# Nanobody design review: a thioredoxin domain-containing protein

The target is a thioredoxin domain-containing protein from Agaricomycetes, possibly a single domain of it.

Target sequence: MLGPVCVGSDLPIKVPVKEEAPDQEFKFETLTGKNVIIGVPGAFTGTCTRQIPGYVELYEKFKEKGVKDIYVVAVNDVFVMKAWKDSFGPNAAPLRFIADDKGAFTGALGLLFDASARLGSPRSKRHVLITQDTTVEQVIVEQVASELTVTAADKVLAFV

Starting nanobody, numbered sequentially along the chain: QVQLVETGGGSVQAGDSLTLSCAASERTDNILIVGWYRQVPGKEREPVAALLMLTGSTNYADSVEGRFTISRDNAKNTMYLRMSSLKPEDTAVYYCAALVLLDDDDARLYWGQGTQVTVSS

Predicted starting complex, target first:
């Protein structure tokens, strides 16, 4: 990918990420249908943690609009992502929490920013991608990574 | 900063009821989610029930749906888990937890020390 992801781009489907356990590799190459991919600066940060309950609460509304899966992706290790998912309670179970532990998936999207001063490494800008299969159909990016405006669940629901 | 203390655990027979309590050391207006978790020895701690403070919504693991009820009493800074129709499979250490928003950069999960629930057949 030669710049930030745009409408019509394909996801970086060959870049491995992790889900649930460090030996559980996942790649987006098998993605089908309409999906919502939420990129966030980091698990257990205040703004990210405030963002996710809306997607849990509105999950059935997303399904009614034809969304197959909702993914939450952060540049964190898989142990942190698992703990963070569980902190939202049992209703978070259908959401897919993905550890982009090397930052390679987010980097291939062109959506890393330097969060070293606060978070110790490059992290994901706050964004939402809406895909059909592996093709990106909507790109929604917060102008300021620490703000929650256009990527809030109720706002994204209007685009699906 | 927030300390959580569970009480109400014990040994009961299958079919019995128990109510667990979780008292918070101080009020905090920035709790996002309160929840109950359980851990069987040798397994990871799992979420059992949660209450979203913003909306009042409750949710439950499939294994306890219809049998357990999470509630709170804001005046007493106390959360409850009413467990009915207990099964031997419900035997575990039960933990309460609070997910607290400290600021835009910091959210923290506070845990109690746990209370044992043992259900005999």
């Amino acid at each position: 990918m030669l710049g930030p992801v745009c409408v019509g781009s394909d996801l970086p489907i060959k870049v491995p990420v992790k889900e649930e356990a460090p030996d559980q590799e996942f790649k987006f190459e098998t993605l089908t249908g309409k999906n919502v991919i939420i990129g966030v600066p980091g698990a257990f940060t205040g703004t990210c943690t405030r963002q996710i309950p809306g997607y849990v609460e509105l999950y059935e509304k997303f399904k009614e609009k034809g969304v197959k899966d909702i993914y939450v992706v952060a540049v964190n290790d898989v142990f942190v992502m698992k703990a963070w998912k569980d902190s939202f309670g049992p209703n978070a179970a259908p959401l897919r929490f993905i550890a982009d532990d090397k930052g390679a998936f987010t980097g291939a999207l062109g959506l890393l920013f330097d969060a070293s001063a606060r978070l110790g490494s490059p992290r994901s800008k706050r964004h939402v991608l809406i895909t059909q299969d592996t093709t990106v159909e909507q790109v929604i990016v917060e102008q300021v990574a620490s703000e929650l405006t256009v990527t809030a669940a109720d706002k994204v629901l209007a685009f699906v | 900063q927030v300390q959580l203390v569970e009480t109400g655990g014990g040994s009961v027979q299958a079919g019995d009821s128990l109510t667990l309590s979780c008292a918070a050391s101080e009020r905090t207006d920035n709790i996002l989610i309160v929840g109950w978790y359980r851990q069987v020895p040798g397994k990871e701690r799992e979420p059992v029930a949660a209450l979203l403070m913003l909306t009042g919504s409750t949710n439950y693991a499939d294994s306890v749906e219809g049998r357990f009820t999470i509630s709170r009493d804001n005046a007493k800074n106390t959360m409850y888990l009413r467990m009915s129709s207990l099964k031997p499979e419900d035997t575990a250490v039960y933990y309460c937890a609070a997910l607290v928003l400290l600021d835009d950069d910091d959210a923290r999960l506070y845990w109690g020390q746990g209370t044992q629930v043992t259900v005999s057949s």

All structures and outcomes here were computed, and none was measured by experiment.

## 1. Asp103Tyr + Asp105Gly

With Asp103Tyr + Asp105Gly in CDR3, the nanobody was predicted to bind much more weakly. Asp105 had packed against the target's Arg118 and formed a salt bridge with it, whereas glycine offered only a backbone hydrogen bond to target Gly46. Asp103 had grazed Gly46, and tyrosine found no lasting partner. Removing two acids near a target arginine may have been costly, but neither change was tested alone. The starting design remained the current lead.

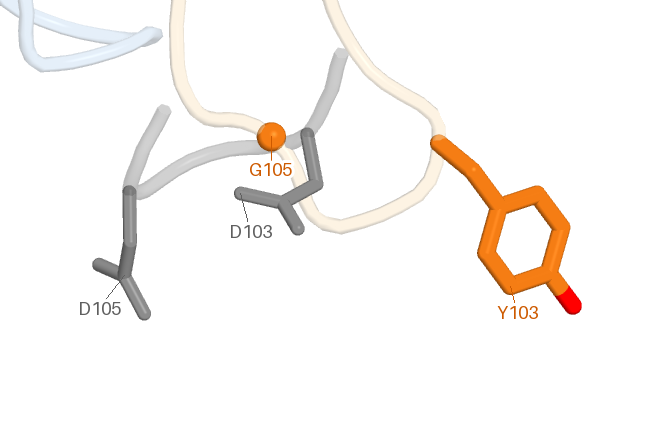
Asp103Tyr + Asp105Gly, with the old binder laid onto the new pose, old side chains gray and new ones orange; target residues, blue in close-ups, are too distant to appear here. Only one of the repeated predictions is pictured each time, with dashes for its possible hydrogen bonds; some don't hold up in repeat predictions, and the text doesn't count them.

## 2. Leu32Ile

Leu32Ile, in CDR1, left predicted binding about the same. Both side chains packed against the target's Thr49, which suggests that this small hydrophobic contact accepts either branching pattern. The change was not kept.

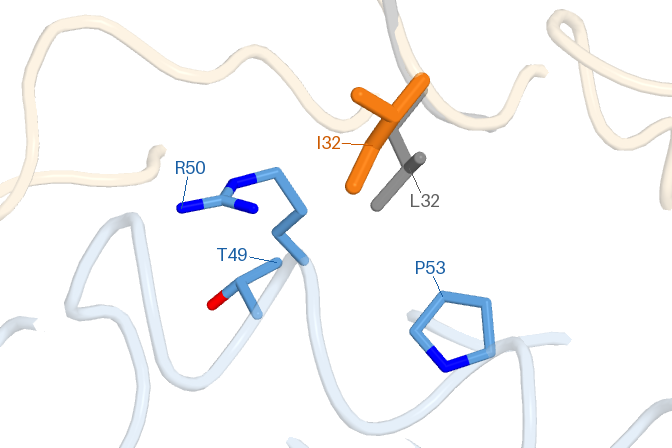
Leu32Ile with target Thr49, Arg50 and Pro53.

## 3. Thr55Ser + Leu101Ile

The design carrying Thr55Ser + Leu101Ile was predicted to bind more tightly and became the current lead. In CDR2, Thr55 had only brushed the target's Glu57, while serine hydrogen-bonded to it. In CDR3, Ile101 kept leucine's packing on target Gly46 and Thr49 but lost that on Arg50.

Nearby, the binder's Asp103 gained a backbone hydrogen bond with Gly46, and Asp104 gained a hydrogen bond to target Thr47. These may reflect a better-seated loop, although the credit cannot be divided between the two changes.

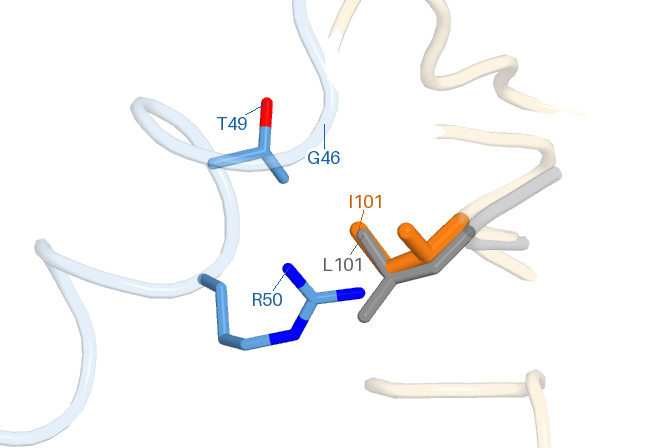
Leu101Ile with target Gly46, Thr49 and Arg50.

## 4. Ser55Lys

Predicted binding was essentially unchanged by Ser55Lys. Lysine replaced serine's hydrogen bond to target Glu57 with packing and a salt bridge. Charge pairs often yield little net gain because both partners must shed water, which may apply here. Ser55 stayed.

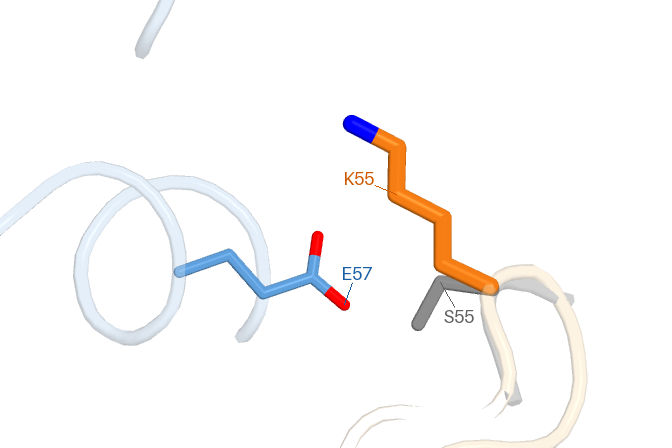
Ser55Lys with target Glu57.

## 5. Leu52Arg

Leu52Arg, in CDR2, was predicted to bind about as tightly as the current lead. Leucine had packed on the target's Pro53 and Glu57. Arginine kept the Glu57 contact and added a salt bridge, but gave up Pro53. The electrostatic gain may simply have offset the lost nonpolar packing, and the change was set aside.

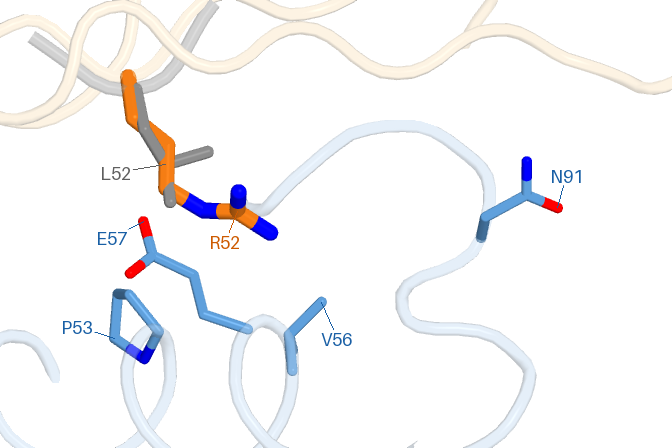
Leu52Arg with target Pro53, Val56, Glu57 and Asn91.

## 6. Ala50Trp

Ala50Trp, also in CDR2, caused a large drop in predicted binding and was discarded. Alanine had sat just within reach of the target's Phe88, Gly89 and Pro90, and tryptophan packed on Gly89, Pro90 and Asn91. However, the binder's framework Tyr37 lost its hydrogen bond to the backbone of target Asp86, and framework Pro47 lost contact with Gly89. The bulky indole probably wedged the surfaces apart.

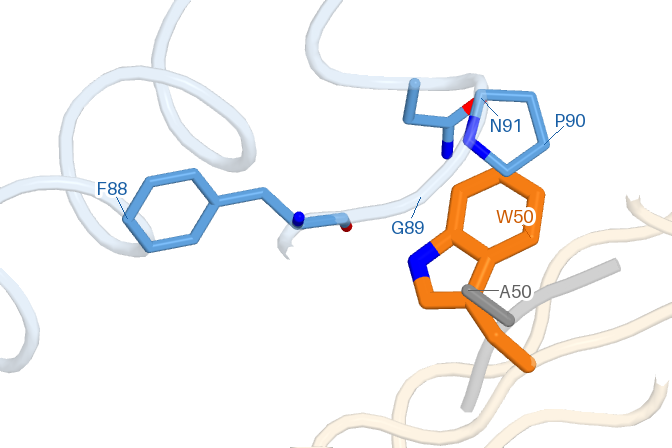
Ala50Trp with target Phe88, Gly89, Pro90 and Asn91.

## 7. Asp105His

Asp105His made no appreciable difference to predicted binding. Histidine still packed on target Arg118, without the salt bridge, while the binder's Asp104 picked up a salt bridge to target Arg50. The Arg118 charge pair therefore looked dispensable, and its loss alone is unlikely to explain step 1. The current lead kept Asp105.

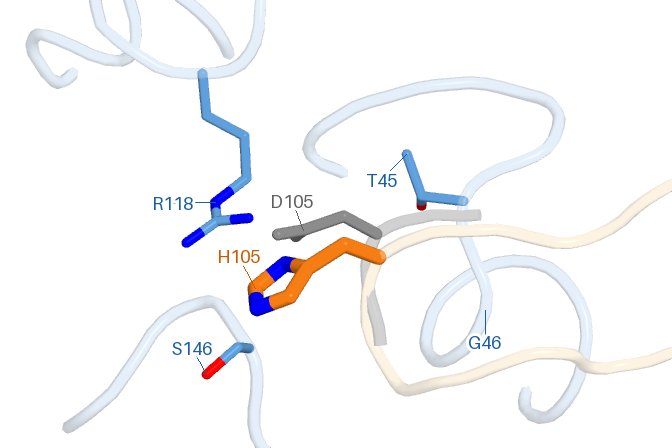
Asp105His with target Thr45, Gly46, Arg118 and Ser146.

## 8. Ser55Lys + Asp104Ser

Together, Ser55Lys + Asp104Ser left predicted binding level with the current lead. Lys55 again paired with target Glu57. Ser104 lost aspartate's side-chain hydrogen bond to target Thr47 but preserved the backbone bonds with Gly46 and Thr47. Since Ser55Lys had been neutral alone, position 104 seemed to contribute mainly through its backbone. Neither change was carried forward.

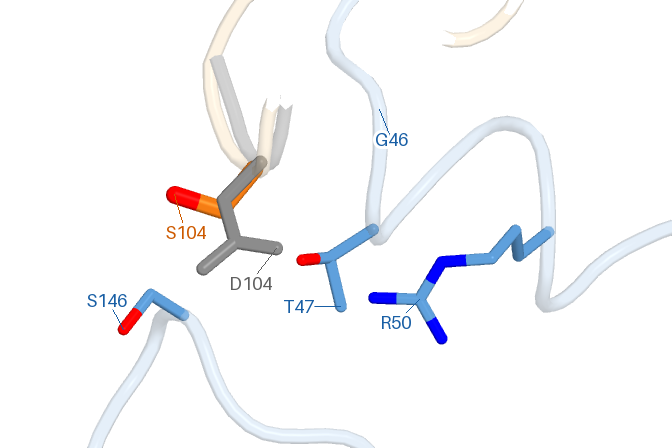
Asp104Ser with target Gly46, Thr47, Arg50 and Ser146.

## 9. Asn59Tyr + Leu99Tyr

The Asn59Tyr + Leu99Tyr design was predicted to bind far more weakly and was dropped. In CDR2, position 59 went from packing on target Pro90 and Asn91 to packing on Val56 and Asn91. In CDR3, Tyr99 retained leucine's contacts with target Thr49, Ser87 and Phe88 and added hydrogen bonds to Trp84 and Ser87, while the binder's Ala107 lost its packing on target Phe44.

These contacts do not readily explain so large a decline. Crowding by either new ring is one possibility.

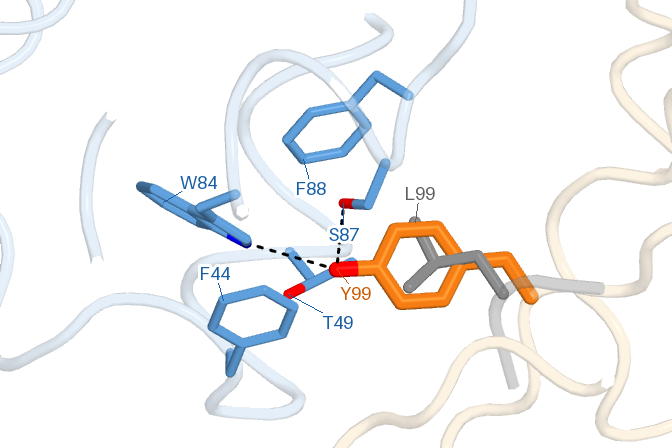
Leu99Tyr with target Phe44, Thr49, Trp84, Ser87 and Phe88.

## 10. Ser55His

With Ser55His, predicted binding held steady. Histidine made only glancing contact with target Glu57, so serine's hydrogen bond could apparently be lost at little cost. This cast doubt on that bond as the source of the gain in step 3. Serine was retained.

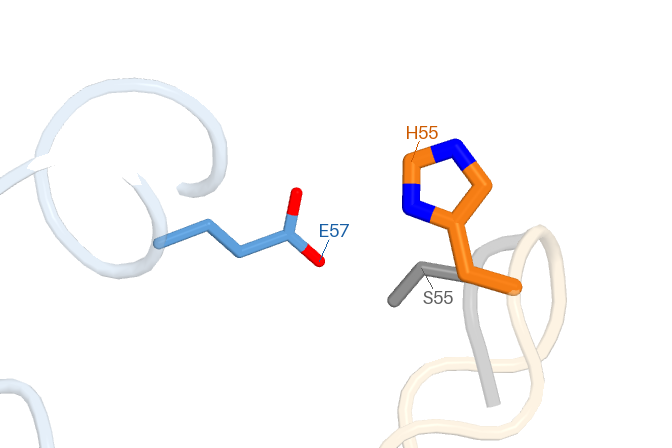
Ser55His with target Glu57.

## 11. Asp105Glu

Asp105Glu was predicted to bind neither more tightly nor more weakly. The longer acid reproduced both the packing and the salt bridge with target Arg118, consistent with a flexible arginine accommodating different reaches. The current lead stood.

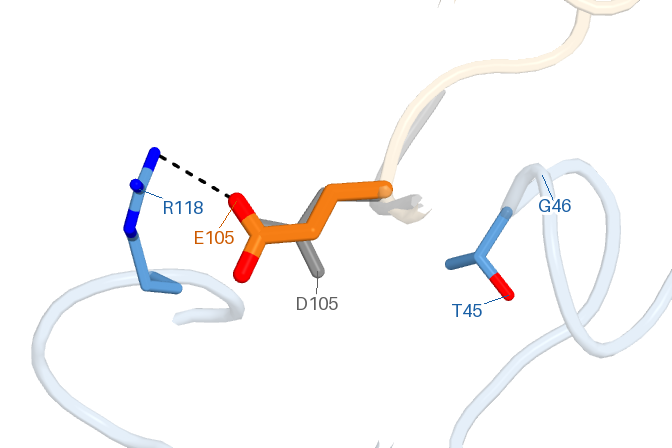
Asp105Glu with target Thr45, Gly46 and Arg118.

## 12. Leu99Ile

Leu99Ile had no clear effect on predicted binding and was not adopted. Isoleucine still packed on target Ser87 but lost leucine's contacts with Thr49 and Phe88. Salt bridges appeared from the binder's Asp103 to target Arg118 and from Asp104 to target Arg50, and may have compensated.

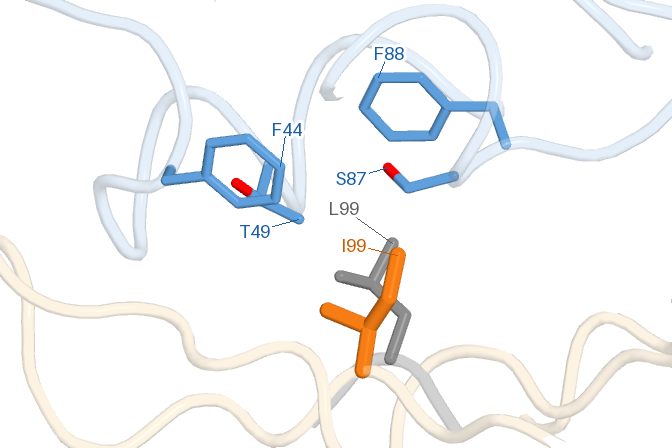
Leu99Ile with target Phe44, Thr49, Ser87 and Phe88.

## 13. Leu99Ser

Predicted binding also stayed about the same with Leu99Ser. Serine gave up leucine's packing and merely skimmed target Thr49, while the binder's Asp103 again paired with target Arg118. Despite its several neighbors, Leu99 seemed to contribute little that could not be replaced. It remained in the current lead.

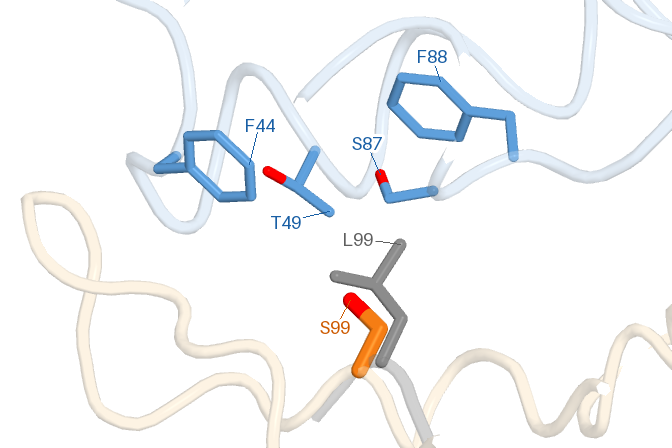
Leu99Ser with target Phe44, Thr49, Ser87 and Phe88.

## 14. Ile101Arg + Asp105Ala

Ile101Arg + Asp105Ala sharply weakened predicted binding, and neither was kept. Arg101 maintained contact with target Gly46 but lost Thr49 and lay against the target's own Arg50, bringing two positive charges together. Ala105 lost the packing and salt bridge with target Arg118.

Charge repulsion is a plausible cause, given that histidine had been tolerated at 105. Still, both designs with a very small residue at 105 fared badly, so lost packing there may also have mattered.

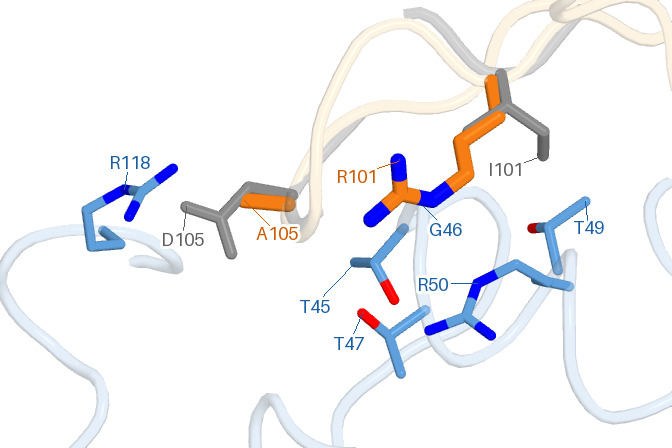
Ile101Arg + Asp105Ala with target Thr45, Gly46, Thr47, Thr49, Arg50 and Arg118.

## 15. Leu52Tyr

Leu52Tyr was predicted to bind more tightly, making this design the current lead. Tyrosine preserved leucine's packing on target Pro53 and Glu57, extended it to Val56 and Phe88, and hydrogen-bonded to the backbone of Phe88. Elsewhere, the binder's Ala61 regained contact with target Pro90, and Asp104 paired with target Arg50.

The ring probably suited this site because it covered a broad nonpolar patch while its hydroxyl could reach a polar partner. Unlike arginine in step 5, it added interactions without sacrificing Pro53.

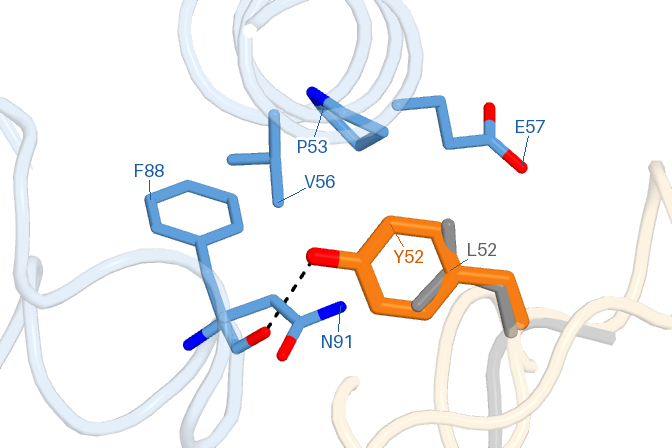
Leu52Tyr with target Pro53, Val56, Glu57, Phe88 and Asn91.

## 16. Asp106Asn

Asp106Asn, in CDR3, left predicted binding where it was. Both residues lay at the fringe of the target's Phe44, Thr45 and Gly46, so the charge probably had little part in the interface. The change was not taken up.

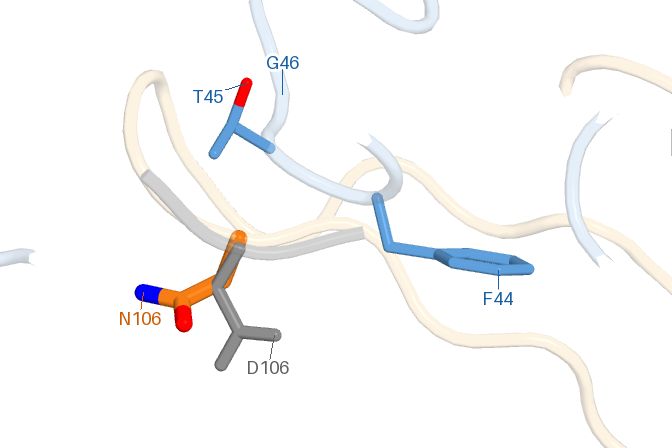
Asp106Asn with target Phe44, Thr45 and Gly46.

## 17. Tyr52Thr + Leu99Arg

The combination Tyr52Thr + Leu99Arg was predicted to bind much more weakly and was not kept. The complex could not be modelled reliably, so the new contacts are unknown. Threonine is probably too short to span tyrosine's patch, and arginine would bring a charge to where Leu99 had packed on target Phe44, Thr49, Ser87 and Phe88. Either or both could have been responsible.

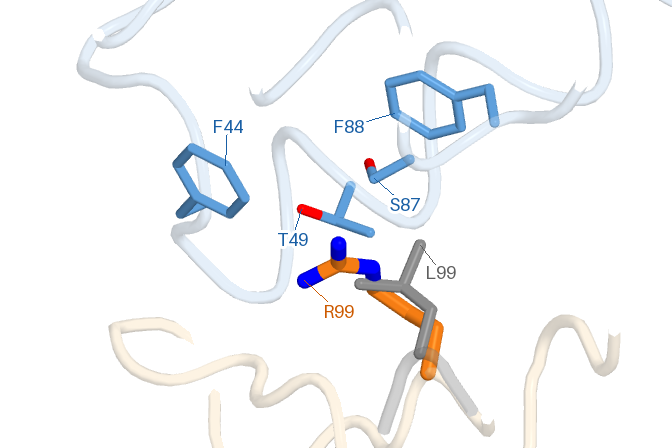
Leu99Arg with target Phe44, Thr49, Ser87 and Phe88.

## The final design

The best design came from step 15 and carried Leu52Tyr + Thr55Ser + Leu101Ile. It was predicted to bind far more tightly than the starting nanobody, with a confidently modelled interface.

Final sequence: QVQLVETGGGSVQAGDSLTLSCAASERTDNILIVGWYRQVPGKEREPVAALYMLSGSTNYADSVEGRFTISRDNAKNTMYLRMSSLKPEDTAVYYCAALVILDDDDARLYWGQGTQVTVSS

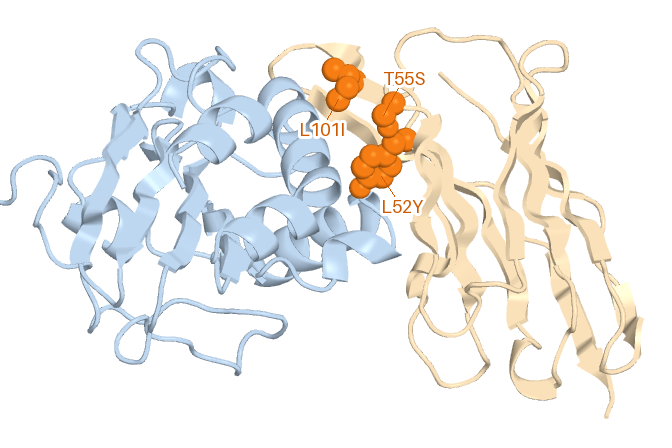
The whole final complex, with the target pale blue, the binder pale orange and the side chains that differ from the start as orange spheres.

## What this target wants from a binder

The predictions favor tyrosine at binder position 52, covering the target's Pro53, Val56, Glu57 and Phe88 and bonding to the Phe88 backbone. This was the only single change that improved predicted binding. They also favor a branched hydrophobic residue at 101, against target Gly46 and Thr49, with isoleucine and Ser55 supported as a pair.

The modelled interface further rests on backbone hydrogen bonds from binder residues 103, 104 and 107 to target Phe44, Gly46 and Thr47. On the other side, binder Tyr37, Pro47, Asn59 and Ala61 meet the target's Asp86 to Asn91 stretch, and a small residue at binder position 50 appears to let them sit close.

Other binder positions were permissive: 32 took leucine or isoleucine, 55 serine, lysine or histidine, 99 leucine, isoleucine or serine, and 105 aspartate, glutamate or histidine. Adding salt bridges to target Glu57 brought no predicted gain.

The clearest thing to avoid is tryptophan-sized bulk at binder position 50. On evidence from paired changes only, the predictions also disfavor a positive charge at 101 beside target Arg50, glycine or alanine at 105, tyrosine at 59 or 103, tyrosine or arginine at 99, and threonine at 52.